Our target was a pyridoxamine 5'-phosphate oxidase N-terminal domain-containing protein from Actinomycetes, with this sequence: MPKPPLPVDAVELLQKANPAVMAVVRADGTPITAPTWYLWEDGKIVLNFDASRKRLEHIRANPKVSISVMDEASWYTHVTVHGSIELQDDPDLVDIDRIATHYTGERYPVRDQPRVTGYVTVDAYVGWGKVGS

The starting design was a minibinder of 69 residues: SEEARRRLGRRAAAFPSPPDIIMYLAQDYGADGDDADDPVARLGREVYRAAASSSDPRAVLRSFFPDYF

Here is the predicted structure of the unmutated complex.
Amino acid sequence: MPKPPLPVDAVELLQKANPAVMAVVRADGTPITAPTWYLWEDGKIVLNFDASRKRLEHIRANPKVSISVMDEASWYTHVTVHGSIELQDDPDLVDIDRIATHYTGERYPVRDQPRVTGYVTVDAYVGWGKVGS
Amino acid sequence: SEEARRRLGRRAAAFPSPPDIIMYLAQDYGADGDDADDPVARLGREVYRAAASSSDPRAVLRSFFPDYF
């Protein structure tokens, strides 16, 4: 699989508020996927989670993740990244607010839920359609 | 529990519309069944499942959270 840096077309796709799915792996090898918002920033994918989700326990045990991002106008244009995630508390909701503003234009509405930010370092990628190789 | 209902109802009501509420529930509760011990998460999955399969999601939300919808 190609390694960073990502081509311009892949970066342009990631910079938009496109639909995404994140995959993590449980200790027993079971893949868990969820739809997610994200932010592409400084060559990393920024994610944010409810601090009380057991998904974070899976991430702490195995920080390998995969994220597929699809163009909302055509799922034939997409990029999948493989990487590792570092977790950091988001006690002032700064990071979830940046992500929410990117997708909706407004800060995140839920204020009483502790959250955790994930920073994904990209190890490899694959694209298809406009961003394919 | 009544506390889980109150907490989740307040959170859900912070979103402007039923589609936004359903997306919130899907992102935080919809993909992961591992939170069985957390009554808020258990309720969130129950609400998500009912609202996502309904032709009238607002009626489902009102049924779960009558004080907020």

The site on the target had a basic side, with Arg26, Arg53, Lys54 and Arg55 alongside His58. It also offered nonpolar surface, from Ile32 to Trp37 and on a loop carrying Tyr108, Pro109 and Val110, followed by Asp112 and Gln113. The binder met that loop with its first helix, laid its second helix across the site, and presented an acidic loop to the basic side.

Every verdict on binding came from a predicted interface, with structures and outcomes alike computed rather than measured. At each step a script made one or more swaps in the best design so far, which I'll call the incumbent.

The first step was Y68E, and it ranked about the same as the starting design, which stayed the incumbent. Position 68 lay in a loop at the binder's tail, where neither tyrosine nor glutamate kept hold of the target. The binder's Asp34 lost its contacts with target Lys54, at no evident cost.

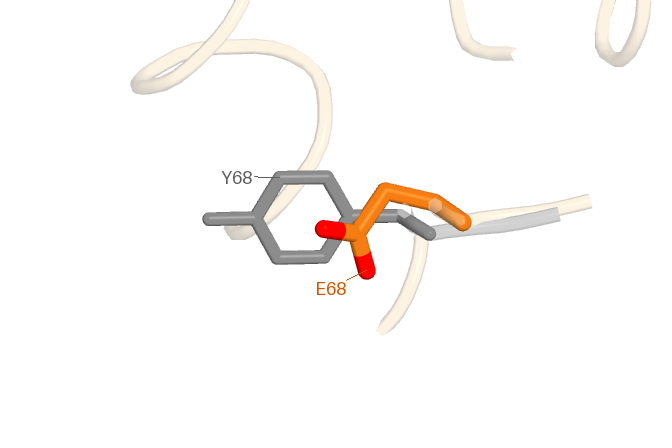
Y68E, with the old side chain in gray and the new in orange; target residues are blue in these close-ups, but none is near enough to appear here. Dashes in these pictures mark polar contacts in a single prediction; some don't hold up in repeat predictions, and the text doesn't count them.

Y29D, in the second helix, gave a poorer predicted binder. The tyrosine had rested against target Arg53, and you might expect an aspartate to pair well with an arginine. However, the variant could not be placed on the target with confidence, so there were no new contacts to explain the result.

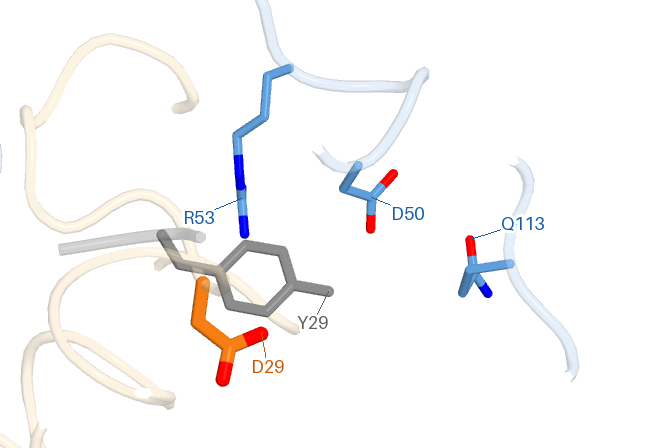
Y29D, shown with target Asp50, Arg53 and Gln113.

With D32Y, in the acidic loop, the ranking hardly moved, and the swap was not kept. The aspartate had only grazed target Arg55, and the tyrosine only grazed target Ile32. Trading one marginal contact for another apparently mattered little.

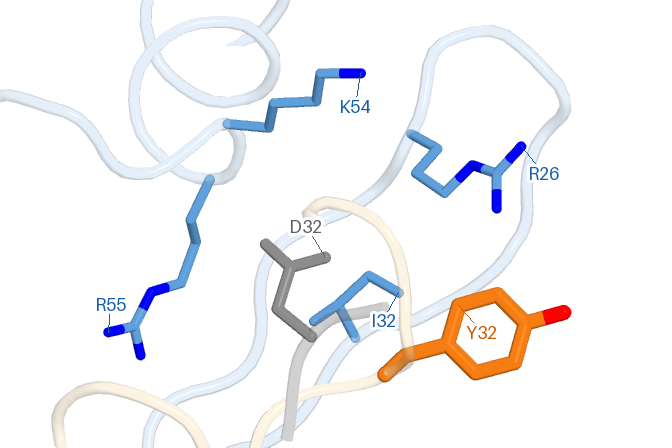
D32Y among target Arg26, Ile32, Lys54 and Arg55.

A14D, in the first helix, ranked lower. The alanine had sat against target Pro109, and with aspartate there the position of the whole binder became uncertain. A proline ring offers a charged group nothing to replace the water it loses, which may have been the trouble.

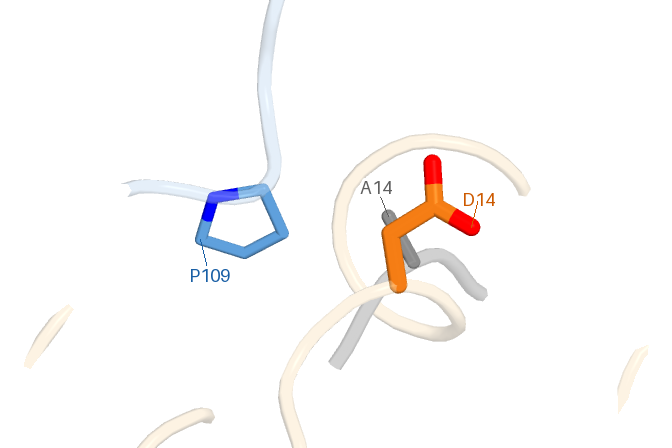
A14D beside target Pro109.

Next came Q27M, and the modelled interaction got stronger. From the second helix, the glutamine had lain against target Thr36 and Trp37 and hydrogen-bonded to the backbone of Trp37. Methionine gave up that bond but kept the packing, along with the hydrogen bond from its own backbone to target Arg55. A flexible, nonpolar side chain probably suited this surface better, since an amide has to shed water to sit there. The Met27 design became the incumbent.

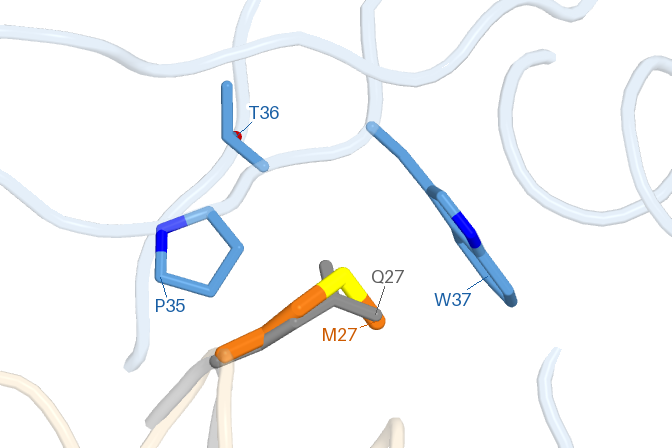
Q27M with target Pro35, Thr36 and Trp37.

A41Y, in the third helix, ranked far worse. Where the alanine had just brushed target Arg53, the tyrosine pressed against it and hydrogen-bonded to target Asp50. Contacts also changed along the binder's second helix. Met27 and Asp28 found new partners, but Met27 lost its backbone bond to target Arg55, and Tyr29 came off Arg53. My reading is that the large ring crowded its neighbors, so that the added contacts came at too high a price.

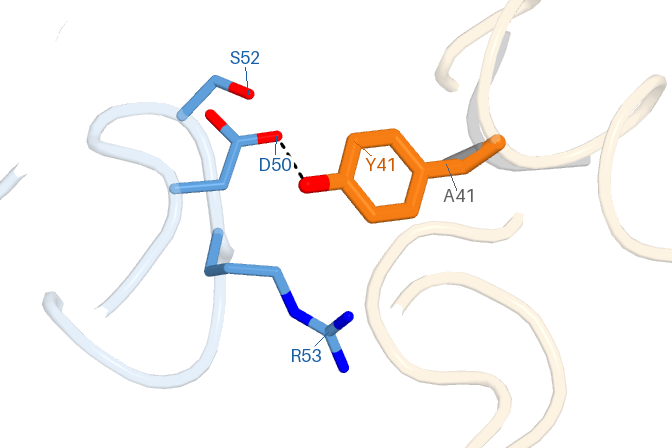
A41Y with target Asp50, Ser52 and Arg53.

Back in the acidic loop, D32F was expected to reduce affinity. In this incumbent, the binder's Asp32 lay against target Ile32. Phenylalanine made no lasting contact, and the neighboring binder residue Ala31 parted from target Ala34. Neither aromatic ring tried here had found a real seat, and the cost may have shown only now because the aspartate had a firmer contact to lose.

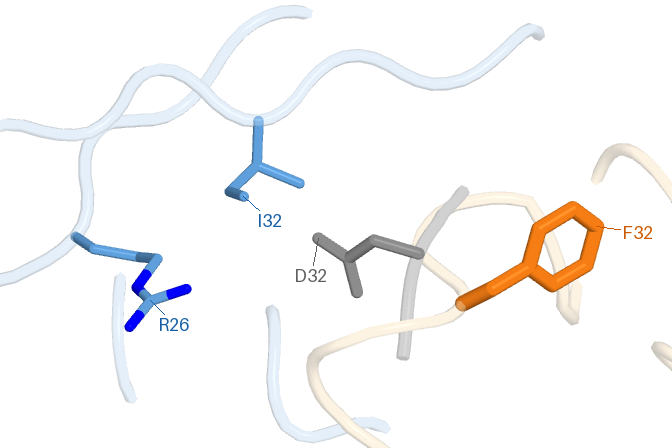
D32F near target Arg26 and Ile32.

With R10G, in the first helix, the modelled interaction got weaker. The arginine had formed a salt bridge with target Asp112, and glycine had no side chain to offer in its place. Losing that charge pair was the likely cause, although glycine also tends to loosen a helix.

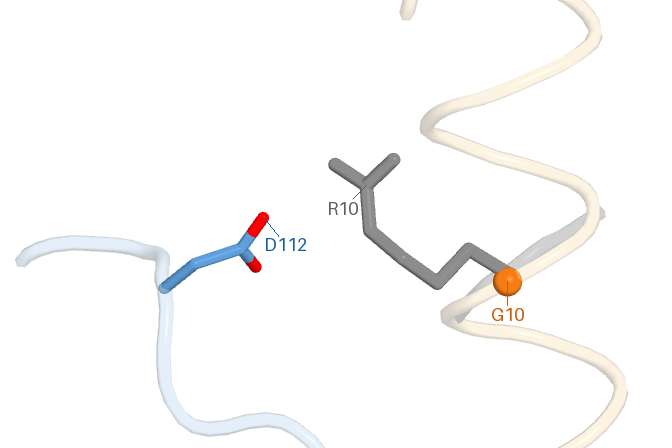
R10G opposite target Asp112.

F15W, in the loop after the first helix, gave a better predicted binder. The phenylalanine had covered target Tyr108, Pro109 and Val110. Tryptophan kept those partners and also reached target Trp37, while the binder's Tyr24 gained packing against target Tyr108 and a hydrogen bond to Gln113. The larger ring seemed to fill this nonpolar space more completely. The incumbent now carried both Trp15 and Met27.

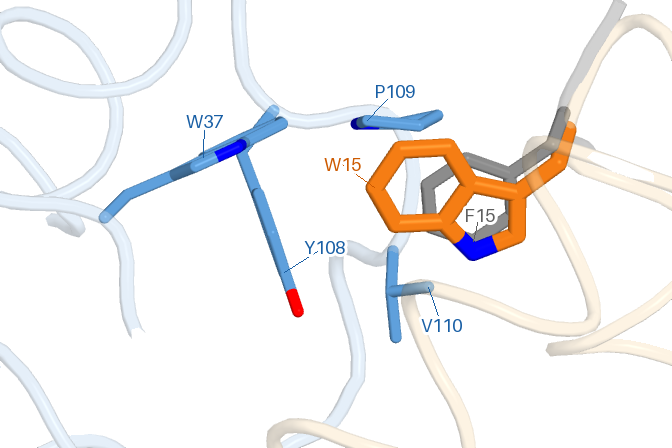
F15W with target Trp37, Tyr108, Pro109 and Val110.

Then came M23F, in the second helix, which ranked far lower. Methionine had leaned on target Pro35, whereas phenylalanine met Trp37 instead. Elsewhere, the binder's Tyr24, Asp32 and Asp34 lost their packing against target Tyr108, Ile32 and Lys54, respectively. Such scattered losses suggested that a rigid ring could not replace the flexible chain without disturbing how the binder sat.

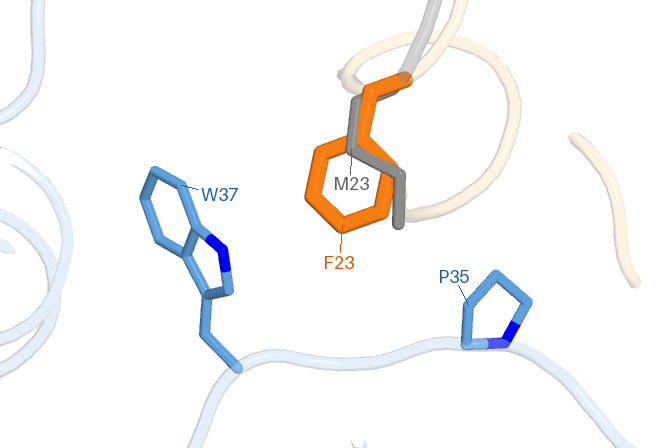
M23F with target Pro35 and Trp37.

The paired swap R11H/D28Y made the modelled interaction much weaker. In the first helix, Arg11 had formed a salt bridge with target Asp112; histidine made a hydrogen bond instead, while still touching target Val110 and Gln113. In the second helix, Asp28 had paired with target Arg115 and hydrogen-bonded to Gln113, despite the like charge of target Asp50 nearby. Tyrosine removed that repulsion but gave up both bonds and scarcely reached Asp50. The binder shifted, and its Trp15, Tyr24 and Met27 all lost contacts. The missing salt bridges were plausible causes, but the blame could not be divided between the swaps.

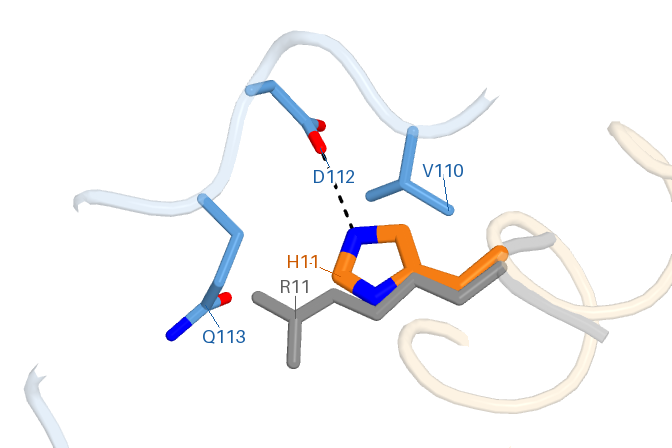
R11H with target Val110, Asp112 and Gln113.

D38Q, in the acidic loop, produced a much poorer predicted binder. The aspartate had made a salt bridge with target Arg53, while the neutral glutamine merely skimmed target Ser52. Other contacts came and went, including a new salt bridge from the binder's Asp32 to target Arg55, but they did not make up the loss. A negative charge facing Arg53 appeared to matter in its own right.

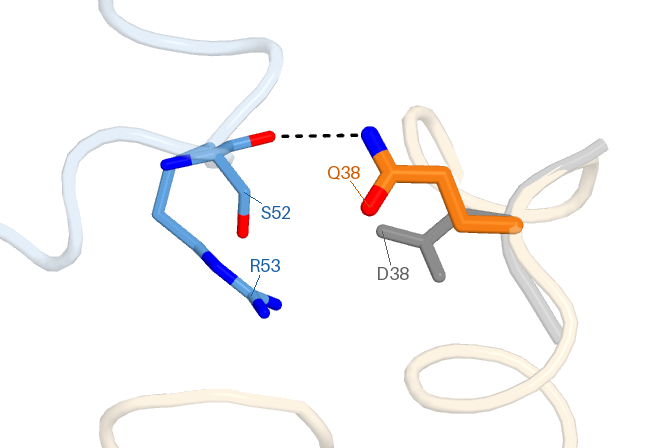
D38Q with target Ser52 and Arg53.

One position earlier, D37E left the ranking essentially unchanged, and the incumbent stood. Neither acid engaged the target steadily, so lengthening the side chain while keeping its charge presumably altered little at the interface.

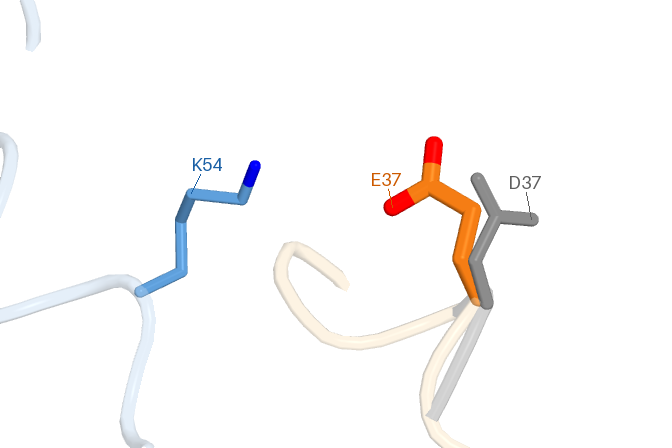
D37E near target Lys54.

A14M returned to the first helix and ranked worse. Methionine kept alanine's contact with target Pro109 and added Val110, but the binder's Tyr24 came away from target Tyr108. Both a charged and a nonpolar replacement had now fallen short of alanine, which suggested that this position favored a small side chain.

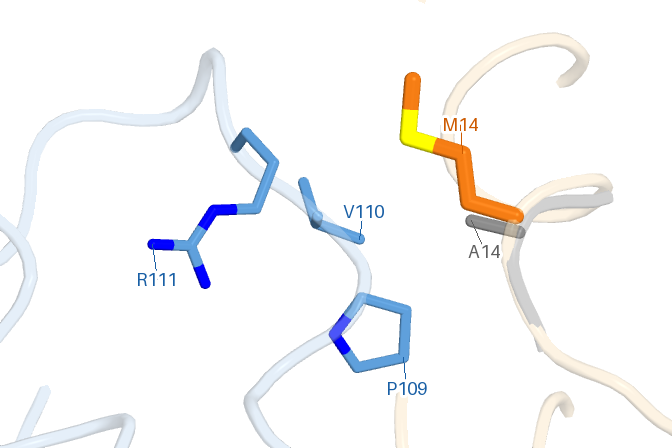
A14M with target Pro109, Val110 and Arg111.

D34T, in the acidic loop, was expected to reduce affinity sharply. The aspartate had held a salt bridge to target Arg26, a hydrogen bond to His58, and packing against Arg26 and Lys54. Threonine made only glancing contact with these residues, and the binder's Tyr29 and Asp32 lost contacts too. An uncharged, branched side chain was probably a poor match for so basic a corner.

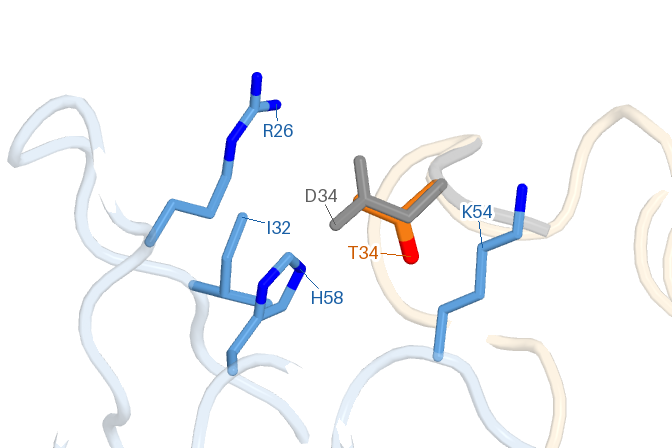
D34T among target Arg26, Ile32, Lys54 and His58.

With Y24T, in the second helix, the design ranked far lower. The tyrosine had lain across target Tyr108 and Val110 and hydrogen-bonded to Gln113. The threonine variant had no reliable placement, so I can only infer that its short side chain could not do the work of the ring and its hydroxyl.

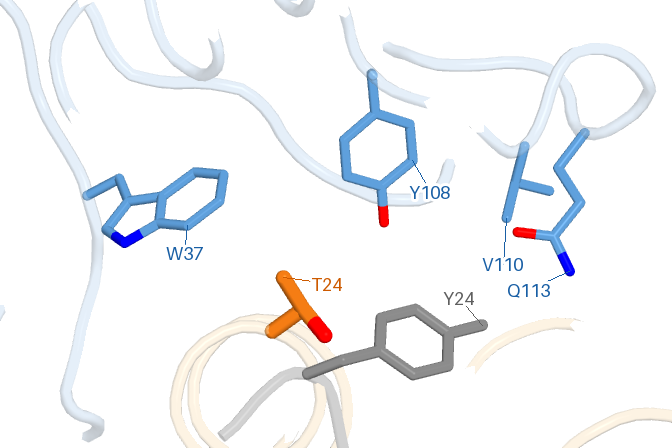
Y24T with target Trp37, Tyr108, Val110 and Gln113.

The paired swap D34E/V40E was expected to enhance affinity, and it became the incumbent. In the acidic loop, Glu34 preserved aspartate's salt bridge to target Arg26, its hydrogen bond to His58 and its contact with Lys54, and added packing against Ile32 and His58. Position 40, in the third helix, had no lasting contact as either valine or glutamate. Elsewhere, the binder's Met23 reached target Trp37 and its Asp32 paired with target Arg55, while its Met27, Tyr29 and Asp35 gave up some contact with the basic side. The longer reach of Glu34 is a tempting explanation, but the extra negative charge of Glu40 might also have helped, and neither swap was tried alone.

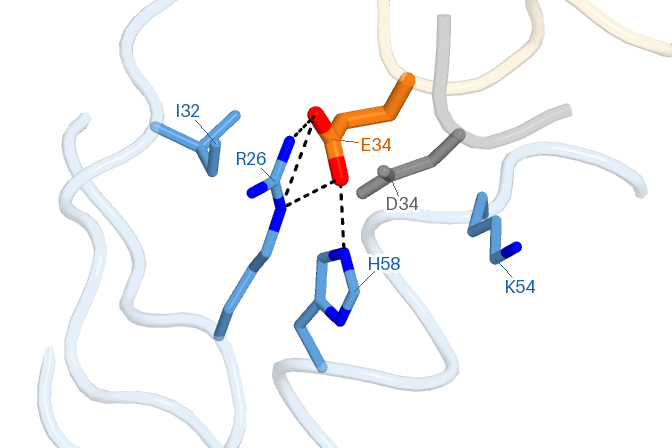
D34E among target Arg26, Ile32, Lys54 and His58.

That design was the best overall. It carried F15W/Q27M/D34E/V40E, ranked far better than the start, and had a confidently predicted interface. Its sequence was: SEEARRRLGRRAAAWPSPPDIIMYLAMDYGADGEDADDPEARLGREVYRAAASSSDPRAVLRSFFPDYF

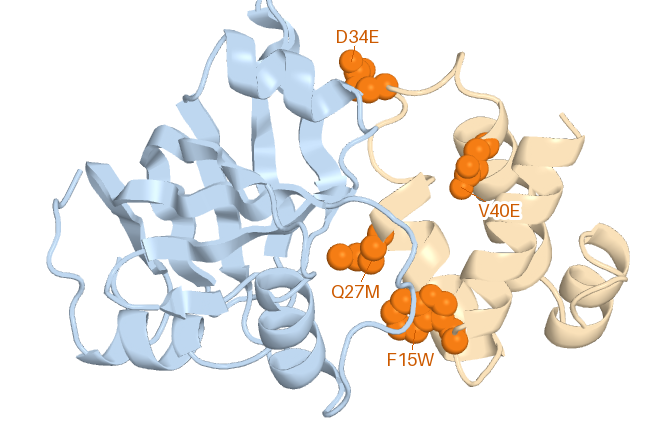
The whole final complex, with the target in pale blue, the binder in pale orange, and the side chains that differ from the start as orange spheres.

So what did this target want from a binder? On its nonpolar surface, the predictions favored tryptophan at binder position 15 against target Tyr108, Pro109 and Val110, tyrosine at 24 reaching to target Gln113, and a small alanine at 14. They favored flexible methionines at 23 and 27, along target Pro35 to Trp37.

Around that core, they favored matched charges: acids at binder positions 34 and 38, facing target Arg26 and Arg53, and arginine at 10, facing target Asp112. Glutamate ranked above aspartate at 34, though it was tested only together with Glu40. The binder's Arg11 and Asp28, paired with target Asp112 and Arg115, also looked worth keeping, again on joint evidence.

The predictions went against removing those salt bridges, shrinking Tyr24, placing aspartate at 14 or 29, and adding bulk at 14, 23 or 41. Aromatic rings at 32 brought no benefit. Extra contacts alone were not enough, so judge a larger side chain by what it costs its neighbors as well as by what it touches.